User: The target is the nucleoside diphosphate kinase regulator from Enterobacterales: MLKPAIIINELDAERIDMLLEHPEFASSPVAQALNAEIDRAEIVAPGEVPADVVTMNSRVRFIDLSTQEERTRTLVFPHDLKDSAEQLSVMAPIGAALLGMRAGNDISWHLPNGTVTQIKVLEIISQPKAS

The starting antibody Fv is: VH: QVQLVQSGAEVKKPGSSVKVSCKASGGSFDDYSIHWVRQAPGQGLEWMGGIENIFRRKDYNQRFKGRVTITADESTSTAYMELSSLRSEDTAVYYCAREGDYSKGYGVLAYWGQGTLVTVSS VL: DIVMTQTPLSLSVTPGQPASISCRSSQSLVANNGYNFLHWYLQKPGQSPQLLIYFASKRASGVPDRFSGSGSGTDFTLKISRVEAEDVGVYYCMQSLGSTSTFGQGTKLEIK

Computed backbone of the complex, before any changes:
């Protein structure tokens, strides 16, 4: 079953597209997955993303359902990452998976060994209106 | 530039423990996701285990079952590997390694520390 | 554990000549995303290992294009189209598909 299309604002979509053109990221599996997600996305004006959707710079509480480990992180672009205890890059596999998720929803994340882990967004603590 | 700096060489007696540190700095991602690889004199590389950065998931090589403990301190971007019940065959150079920014979660060891010689002798 | 077998274990090459190293795994290294989780490292004398090739065929940053990787599933090859003196060292393949990563035995490359 295919993942539903995500909702992303126009500015974030443009900034991610520019990021994915950078040679450093172009060859990564995360970059290919993100590019595919954005190609399928519903793109809306800044400020029109629903409040329960994870966006760039959202602060998100999430859980690994297999281990019950919870984390709270702010989703950031790689060049804005300054504190890995508080922030999570959109180019990290979990970061890419969280982008566009709705609060209360699950997503399956496929590990290299074929194991599937499930991530659930518990709460969007804050969502900026524009990036 | 990503850099991994390890603690200095150690000489240990059989039966004791050693704890090696690995501090990561630089690069576009600040990350404590670290793997440990050792190399006995004249021998090949042997993966010991690793710690994932987000959920602190730890994977260990079963050959070291119960003797290796890998931990990390997010606030200092430092990982630690402790090897207990040391034996003479544990004499080796111990490396830490970090995944590349563009290949995180996939086990690609893009950056390596300088190595820490641990000598186990009576 | 996934067993990684390299051949040859030792290779002596005249400068400017090609070299080829084989790596075979005890089970397929193709992940669900279609990638082969097979990587190549070089350890030059007295140095830490360095990444050469990842996902079977992708060159790491700064690696000259005379190095190439190929293969899929269980059989993989590292090729050096024209060996140079700086290529001396031990080459390792490594799989990262399993929960325990494993290295091949290493292939020592020398200049004759």

Where do they meet?

Advisor: I number each chain sequentially, marking antibody residues HC (heavy) or LC (light) and leaving target residues unprefixed. CDR-H2 rests on strand residues F62, R71 and L88 and helical I94. CDR-H1 lies by L81, while CDR-H3 and the light chain cover the area around F25, P29 and P112. All structures and outcomes here are predictions about the interface, unsupported by any experiment.

User: What does HC F55→D do?

Advisor: This CDR-H2 phenylalanine contacts F62, I63, D64, E69, R71, I94 and I119. The candidate ranks far worse, with no reliable pose. Aspartate probably sacrifices hydrophobic packing while bringing negative charge near D64 and E69.

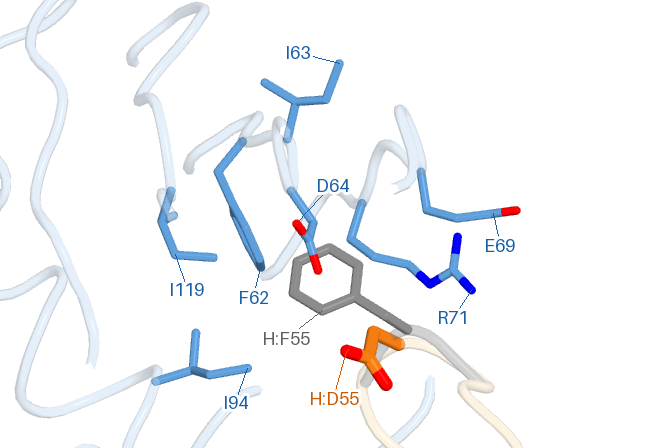
HC F55→D is overlaid on the earlier pose near F62, D64 and I94, with the old side chain gray, the new orange and target residues blue. Here and below, any dashes link polar atoms that lie close in one sampled model; the description keeps to bonds found in a majority of the models.

User: How about HC E52→R, HC A110→Y and LC Y35→F?

Advisor: Neither heavy-chain residue has a steady target contact, while LC Y35 in CDR-L1 touches P29 and hydrogen-bonds to Q32. The candidate ranks better and becomes the parent sequence, the base for further mutations. The pose shifts: LC F35 lies against S27, S28 and P29, and HC D30 replaces HC E74 as R73's salt-bridge partner. The new heavy-chain residues still lack steady contacts, but no mutation can be credited alone.

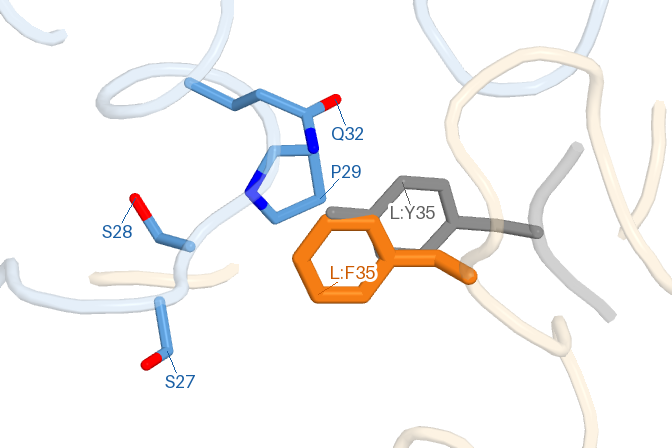
LC Y35→F is shown beside S27, S28, P29 and Q32.

User: And LC L97→E?

Advisor: This CDR-L3 leucine rests against N113. The mutation is predicted to be tolerated, ranking about the same, and is not kept. Glutamate only grazes N113 and G114, suggesting that the leucine's packing matters little.

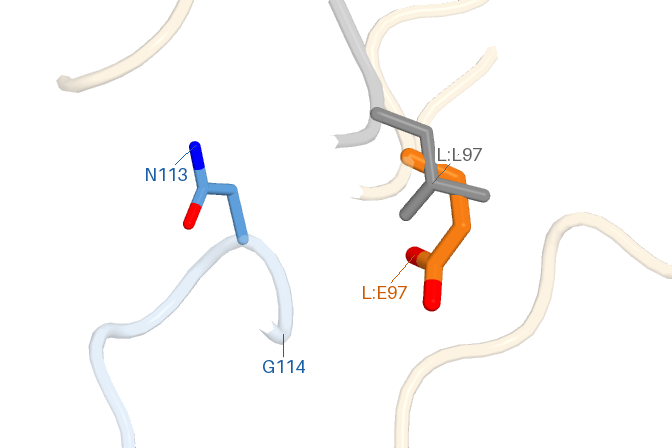
LC L97→E appears with N113 and G114.

User: What about HC F55→Y with LC L97→V?

Advisor: The phenylalanine occupies the F62 and I94 patch, and the leucine meets N113. The pair is predicted to weaken binding greatly, and no dependable pose emerges. Burying a hydroxyl may be costly, though the valine could contribute.

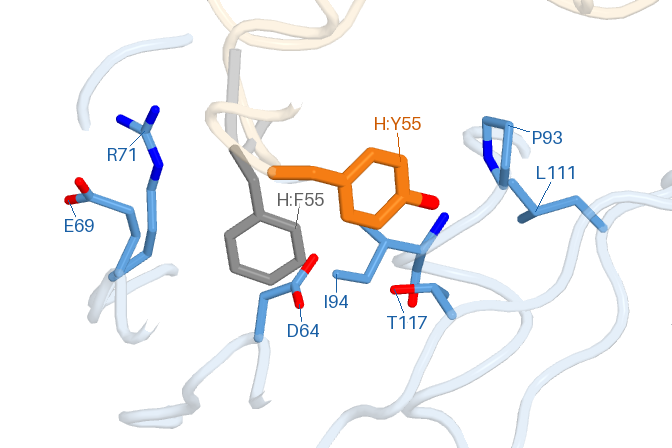
HC F55→Y is drawn with D64, E69, R71 and I94.

User: What happens with LC G98→I?

Advisor: This CDR-L3 glycine hydrogen-bonds to N113 through its backbone. The candidate ranks worse. Isoleucine loses those bonds and only brushes N113, perhaps because its branched side chain prevents the loop's close approach.

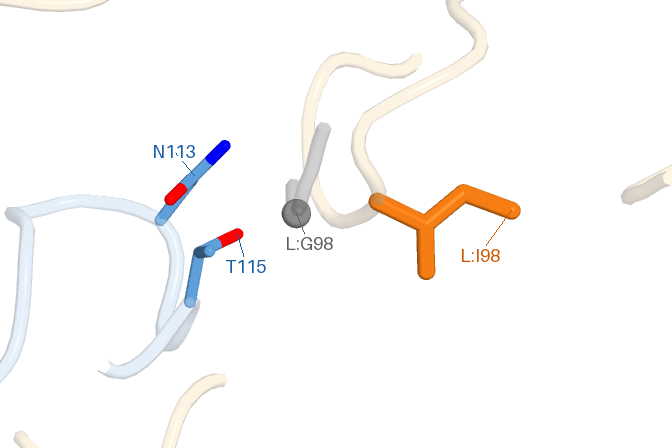
LC G98→I is shown near N113 and T115.

User: And HC Y106→G?

Advisor: This CDR-H3 tyrosine contacts P29, V30 and P112. Its removal is computed to be favorable, giving a new parent sequence. Glycine makes no steady contact, but LC F35 gains Q32 and LC K58 gains S27, so the light chain may settle more closely.

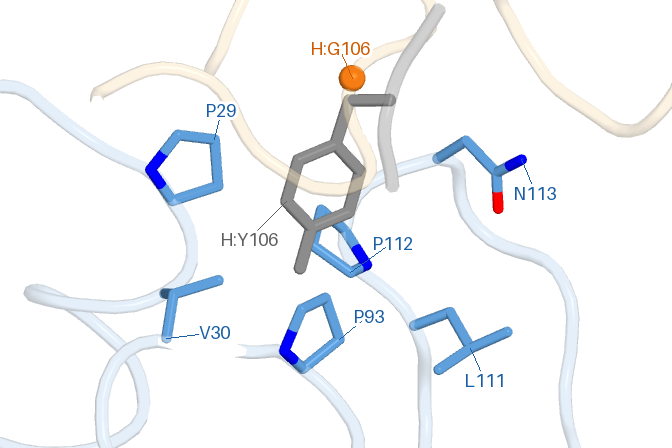
HC Y106→G appears among P29, V30, P93 and P112.

User: How do HC Y102→F, HC G105→V and LC F37→Y fare?

Advisor: In CDR-H3, HC Y102 hydrogen-bonds to E24 and leans on F25, while HC G105 skims P93, P112 and N113. LC F37 in CDR-L1 contacts P112 and N113. The combination is predicted to be very damaging and has no convincing pose. The lost hydroxyl or crowding near P112 could be responsible.

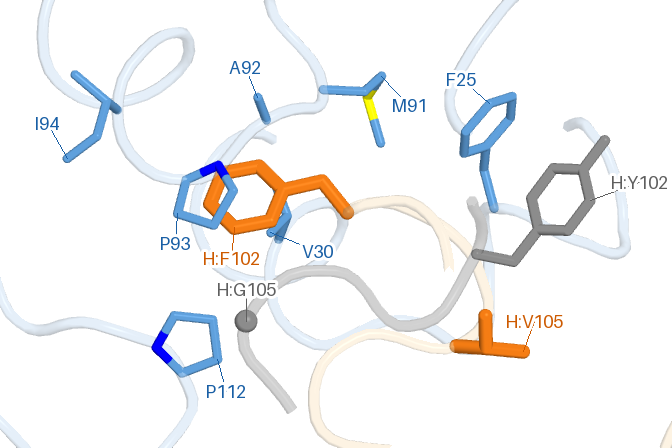
HC Y102→F and HC G105→V are overlaid on the earlier pose near F25, P93 and P112.

User: What about HC F55→V, HC Y102→K and LC F35→H?

Advisor: These rings cover the patches around F62, F25 and P29, respectively. The candidate ranks far worse and cannot be placed reliably. Smaller or more polar replacements plausibly erode packing across the site.

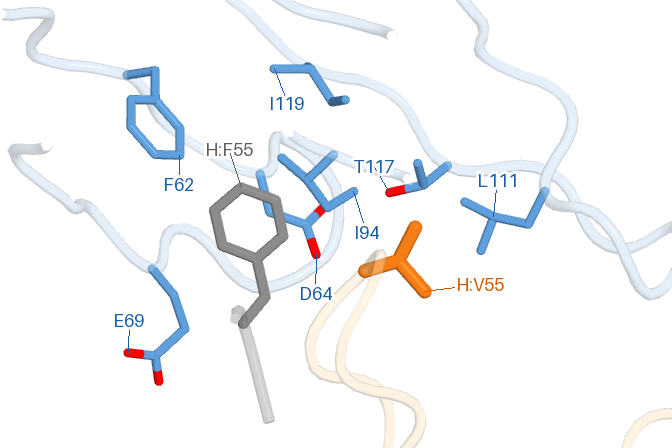
HC F55→V is superimposed on the earlier pose beside F62, I94 and I119.

User: And HC S28→D, LC N33→D and LC S99→R?

Advisor: HC S28 in CDR-H1 hydrogen-bonds to S84, LC N33 in CDR-L1 bonds to Q32 and P112's backbone, and LC S99 in CDR-L3 grazes T115. The set is computed to be strongly unfavorable, without a trustworthy pose. One possible cause is that aspartate, unlike asparagine, cannot donate a side-chain hydrogen bond to P112's carbonyl.

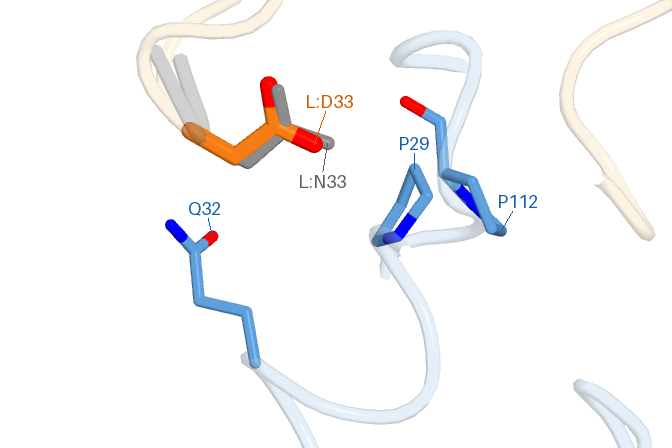
LC N33→D is overlaid on the earlier pose near P29, Q32 and P112.

User: What do HC R52→P and LC A31→V do?

Advisor: HC R52 in CDR-H2 lightly touches N113, as LC A31 in CDR-L1 does P112. The candidate ranks far worse. Proline has no steady contact and valine still only skims P112, while HC N53 loses I94, HC I54 loses L88 and LC N33 loses its Q32 bond. Proline may distort CDR-H2, though its effect is not isolated.

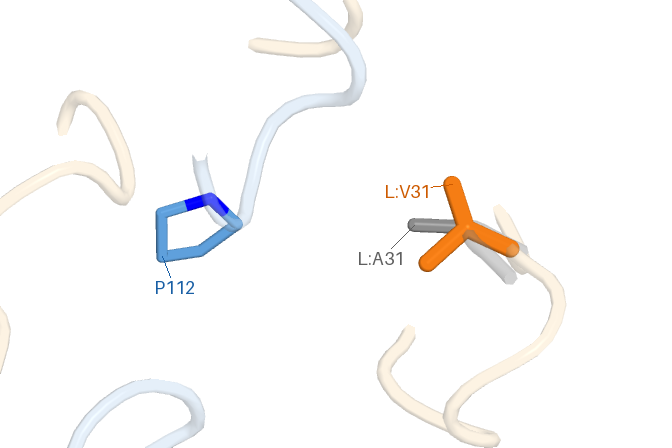
LC A31→V is shown beside P112.

User: How about HC I54→F, HC Y102→G and LC F35→Y?

Advisor: HC I54 in CDR-H2 nestles among F62, R71, R73, L88 and I94, its backbone bonding to R71. HC Y102 meets E24 and F25, and LC F35 covers the P29 patch. These mutations are predicted to weaken binding sharply. With no credible pose, crowding in CDR-H2 and lost CDR-H3 packing are only possible explanations.

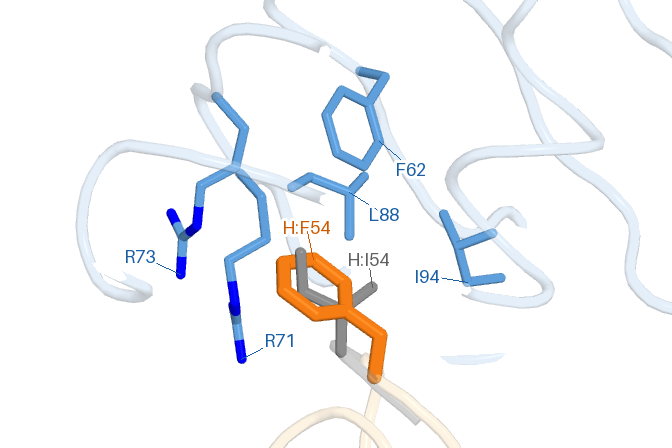
HC I54→F appears among F62, R71, R73, L88 and I94.

User: And HC I54→F with LC K58→N?

Advisor: The isoleucine has those same contacts, and LC K58 in CDR-L2 touches S27. This candidate also ranks far worse, its pose uncertain. The shared mutation suggests that a ring fits poorly in the isoleucine's space, although it never appears alone.

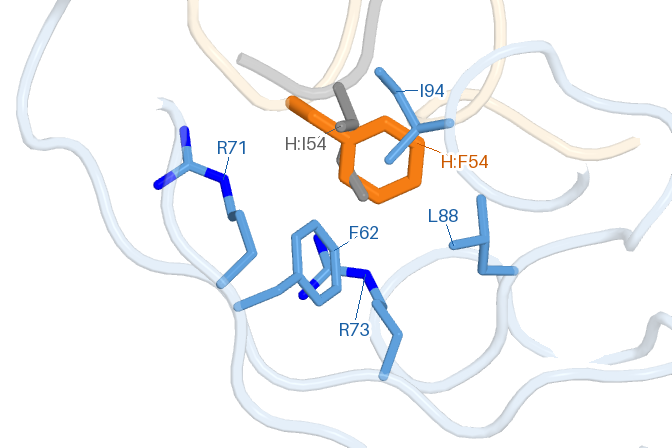
HC I54→F is drawn with F62, L88 and I94.

User: What does HC G105→L do?

Advisor: The glycine makes only glancing contact with P93, P112 and N113. The mutation is predicted to be highly damaging. Leucine packs against P93, L111 and P112, but heavy-chain packing on S84, I94 and A92 disappears. Its bulk probably displaces other parts of the binder.

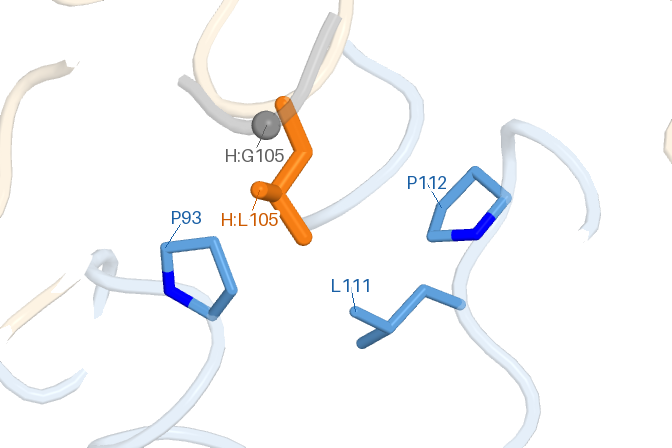
HC G105→L is shown against P93, L111 and P112.

User: What about HC I54→N, HC F55→N and HC G105→F?

Advisor: The first two cover F62 and I94, and the glycine lies by P93. The candidate ranks far worse, with no reliable placement. Amides likely suit the hydrophobic patch poorly, and phenylalanine may crowd CDR-H3.

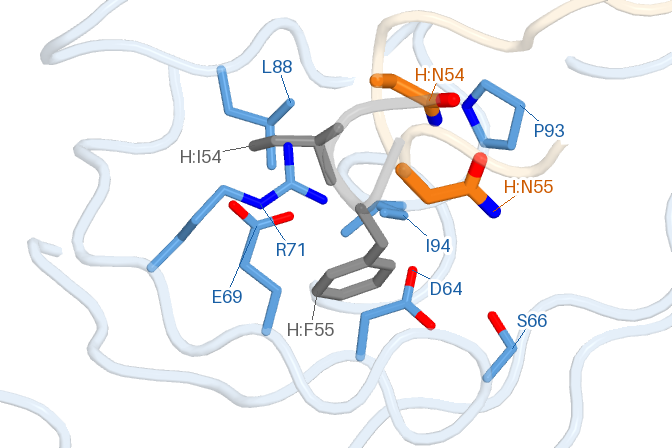
HC I54→N and HC F55→N appear near D64, R71, L88 and I94.

User: And HC S28→M with HC G106→Y?

Advisor: The serine hydrogen-bonds to S84, and the glycine has no steady contact. The pair is predicted to strengthen binding and becomes the parent sequence. Methionine lies along L81, K82 and S84. The restored tyrosine contacts P93, P112 and N113, and HC Y102 moves from E24 and F25 to M91 and A92. This different arrangement may explain why tyrosine is acceptable again, but neither mutation's share is known.

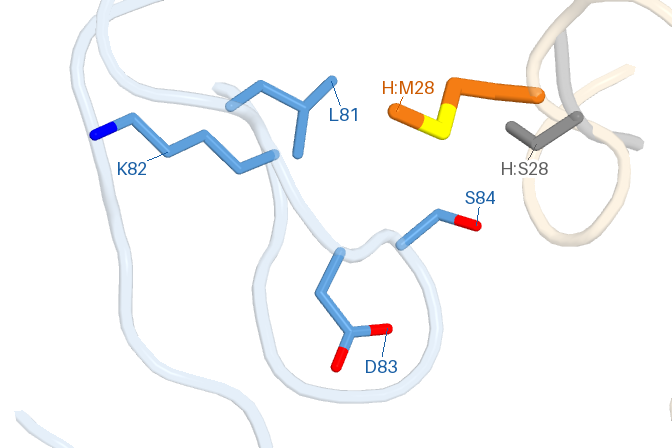
HC S28→M is shown beside L81, K82, D83 and S84.

User: How do HC N53→E, HC F55→R and LC F35→Y fare?

Advisor: HC N53 touches I94, HC F55 covers the F62 patch, and LC F35 the P29 patch. The candidate is computed to be very unfavorable and lacks a dependable pose. Burying charges near I94 is a plausible cost.

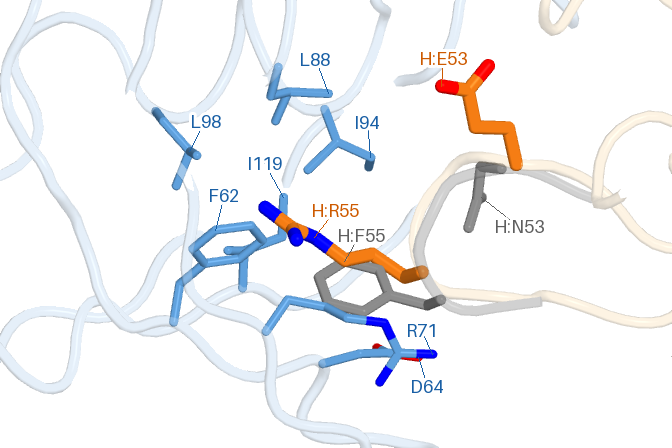
HC N53→E and HC F55→R are overlaid on the earlier pose near F62, R71 and I94.

User: What about HC D30→Q, HC F55→Y and HC Y106→W?

Advisor: HC D30 in CDR-H1 forms a salt bridge with R73 and hydrogen bonds with S84 and A85. The two rings sit by F62 and P112, respectively. The candidate ranks far worse, with no convincing pose. Glutamine cannot keep the salt bridge, and either larger aromatic may fit poorly.

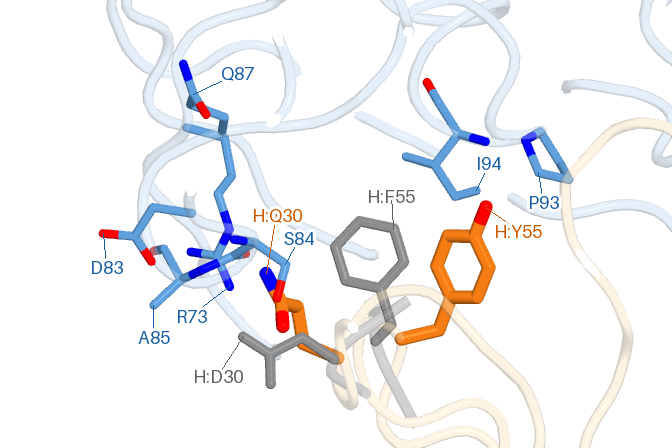
HC D30→Q and HC F55→Y are superimposed on the earlier pose near R73, S84 and I94.

User: Which design ranks best overall?

Advisor: The one carrying HC S28→M, HC E52→R, HC A110→Y and LC Y35→F, with HC Y106 restored. It ranks far better than the start, and its interface is predicted with confidence: VH: QVQLVQSGAEVKKPGSSVKVSCKASGGMFDDYSIHWVRQAPGQGLEWMGGIRNIFRRKDYNQRFKGRVTITADESTSTAYMELSSLRSEDTAVYYCAREGDYSKGYGVLYYWGQGTLVTVSS VL: DIVMTQTPLSLSVTPGQPASISCRSSQSLVANNGFNFLHWYLQKPGQSPQLLIYFASKRASGVPDRFSGSGSGTDFTLKISRVEAEDVGVYYCMQSLGSTSTFGQGTKLEIK

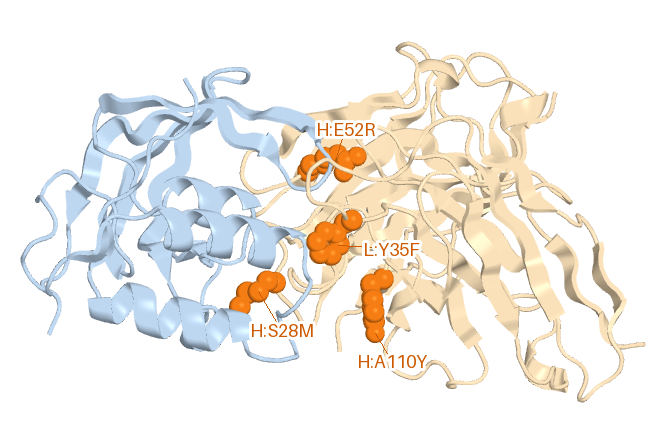
The final complex shows the target in pale blue and the binder in pale orange, with side chains that differ from the start as orange spheres.

User: What does this target want from a binder?

Advisor: The predictions favor hydrophobic HC I54 and HC F55 against F62 and I94, acidic HC D30 by R73, and flexible, nonpolar HC M28 along L81. They also favor aromatic LC F35 on P29, HC Y102 by M91 and LC F37 on P112, with hydrogen bonds from the LC N33 amide and the LC G98 backbone. Whether HC Y106 helps seems to depend on context.

Single mutations argue against aspartate at HC F55 and bulk at HC G105 or LC G98. Combinations suggest, less directly, avoiding other polar replacements for HC F55, even tyrosine, as well as a ring at HC I54 or proline at HC R52. Extra local packing appears worthwhile only when the other loops can stay seated.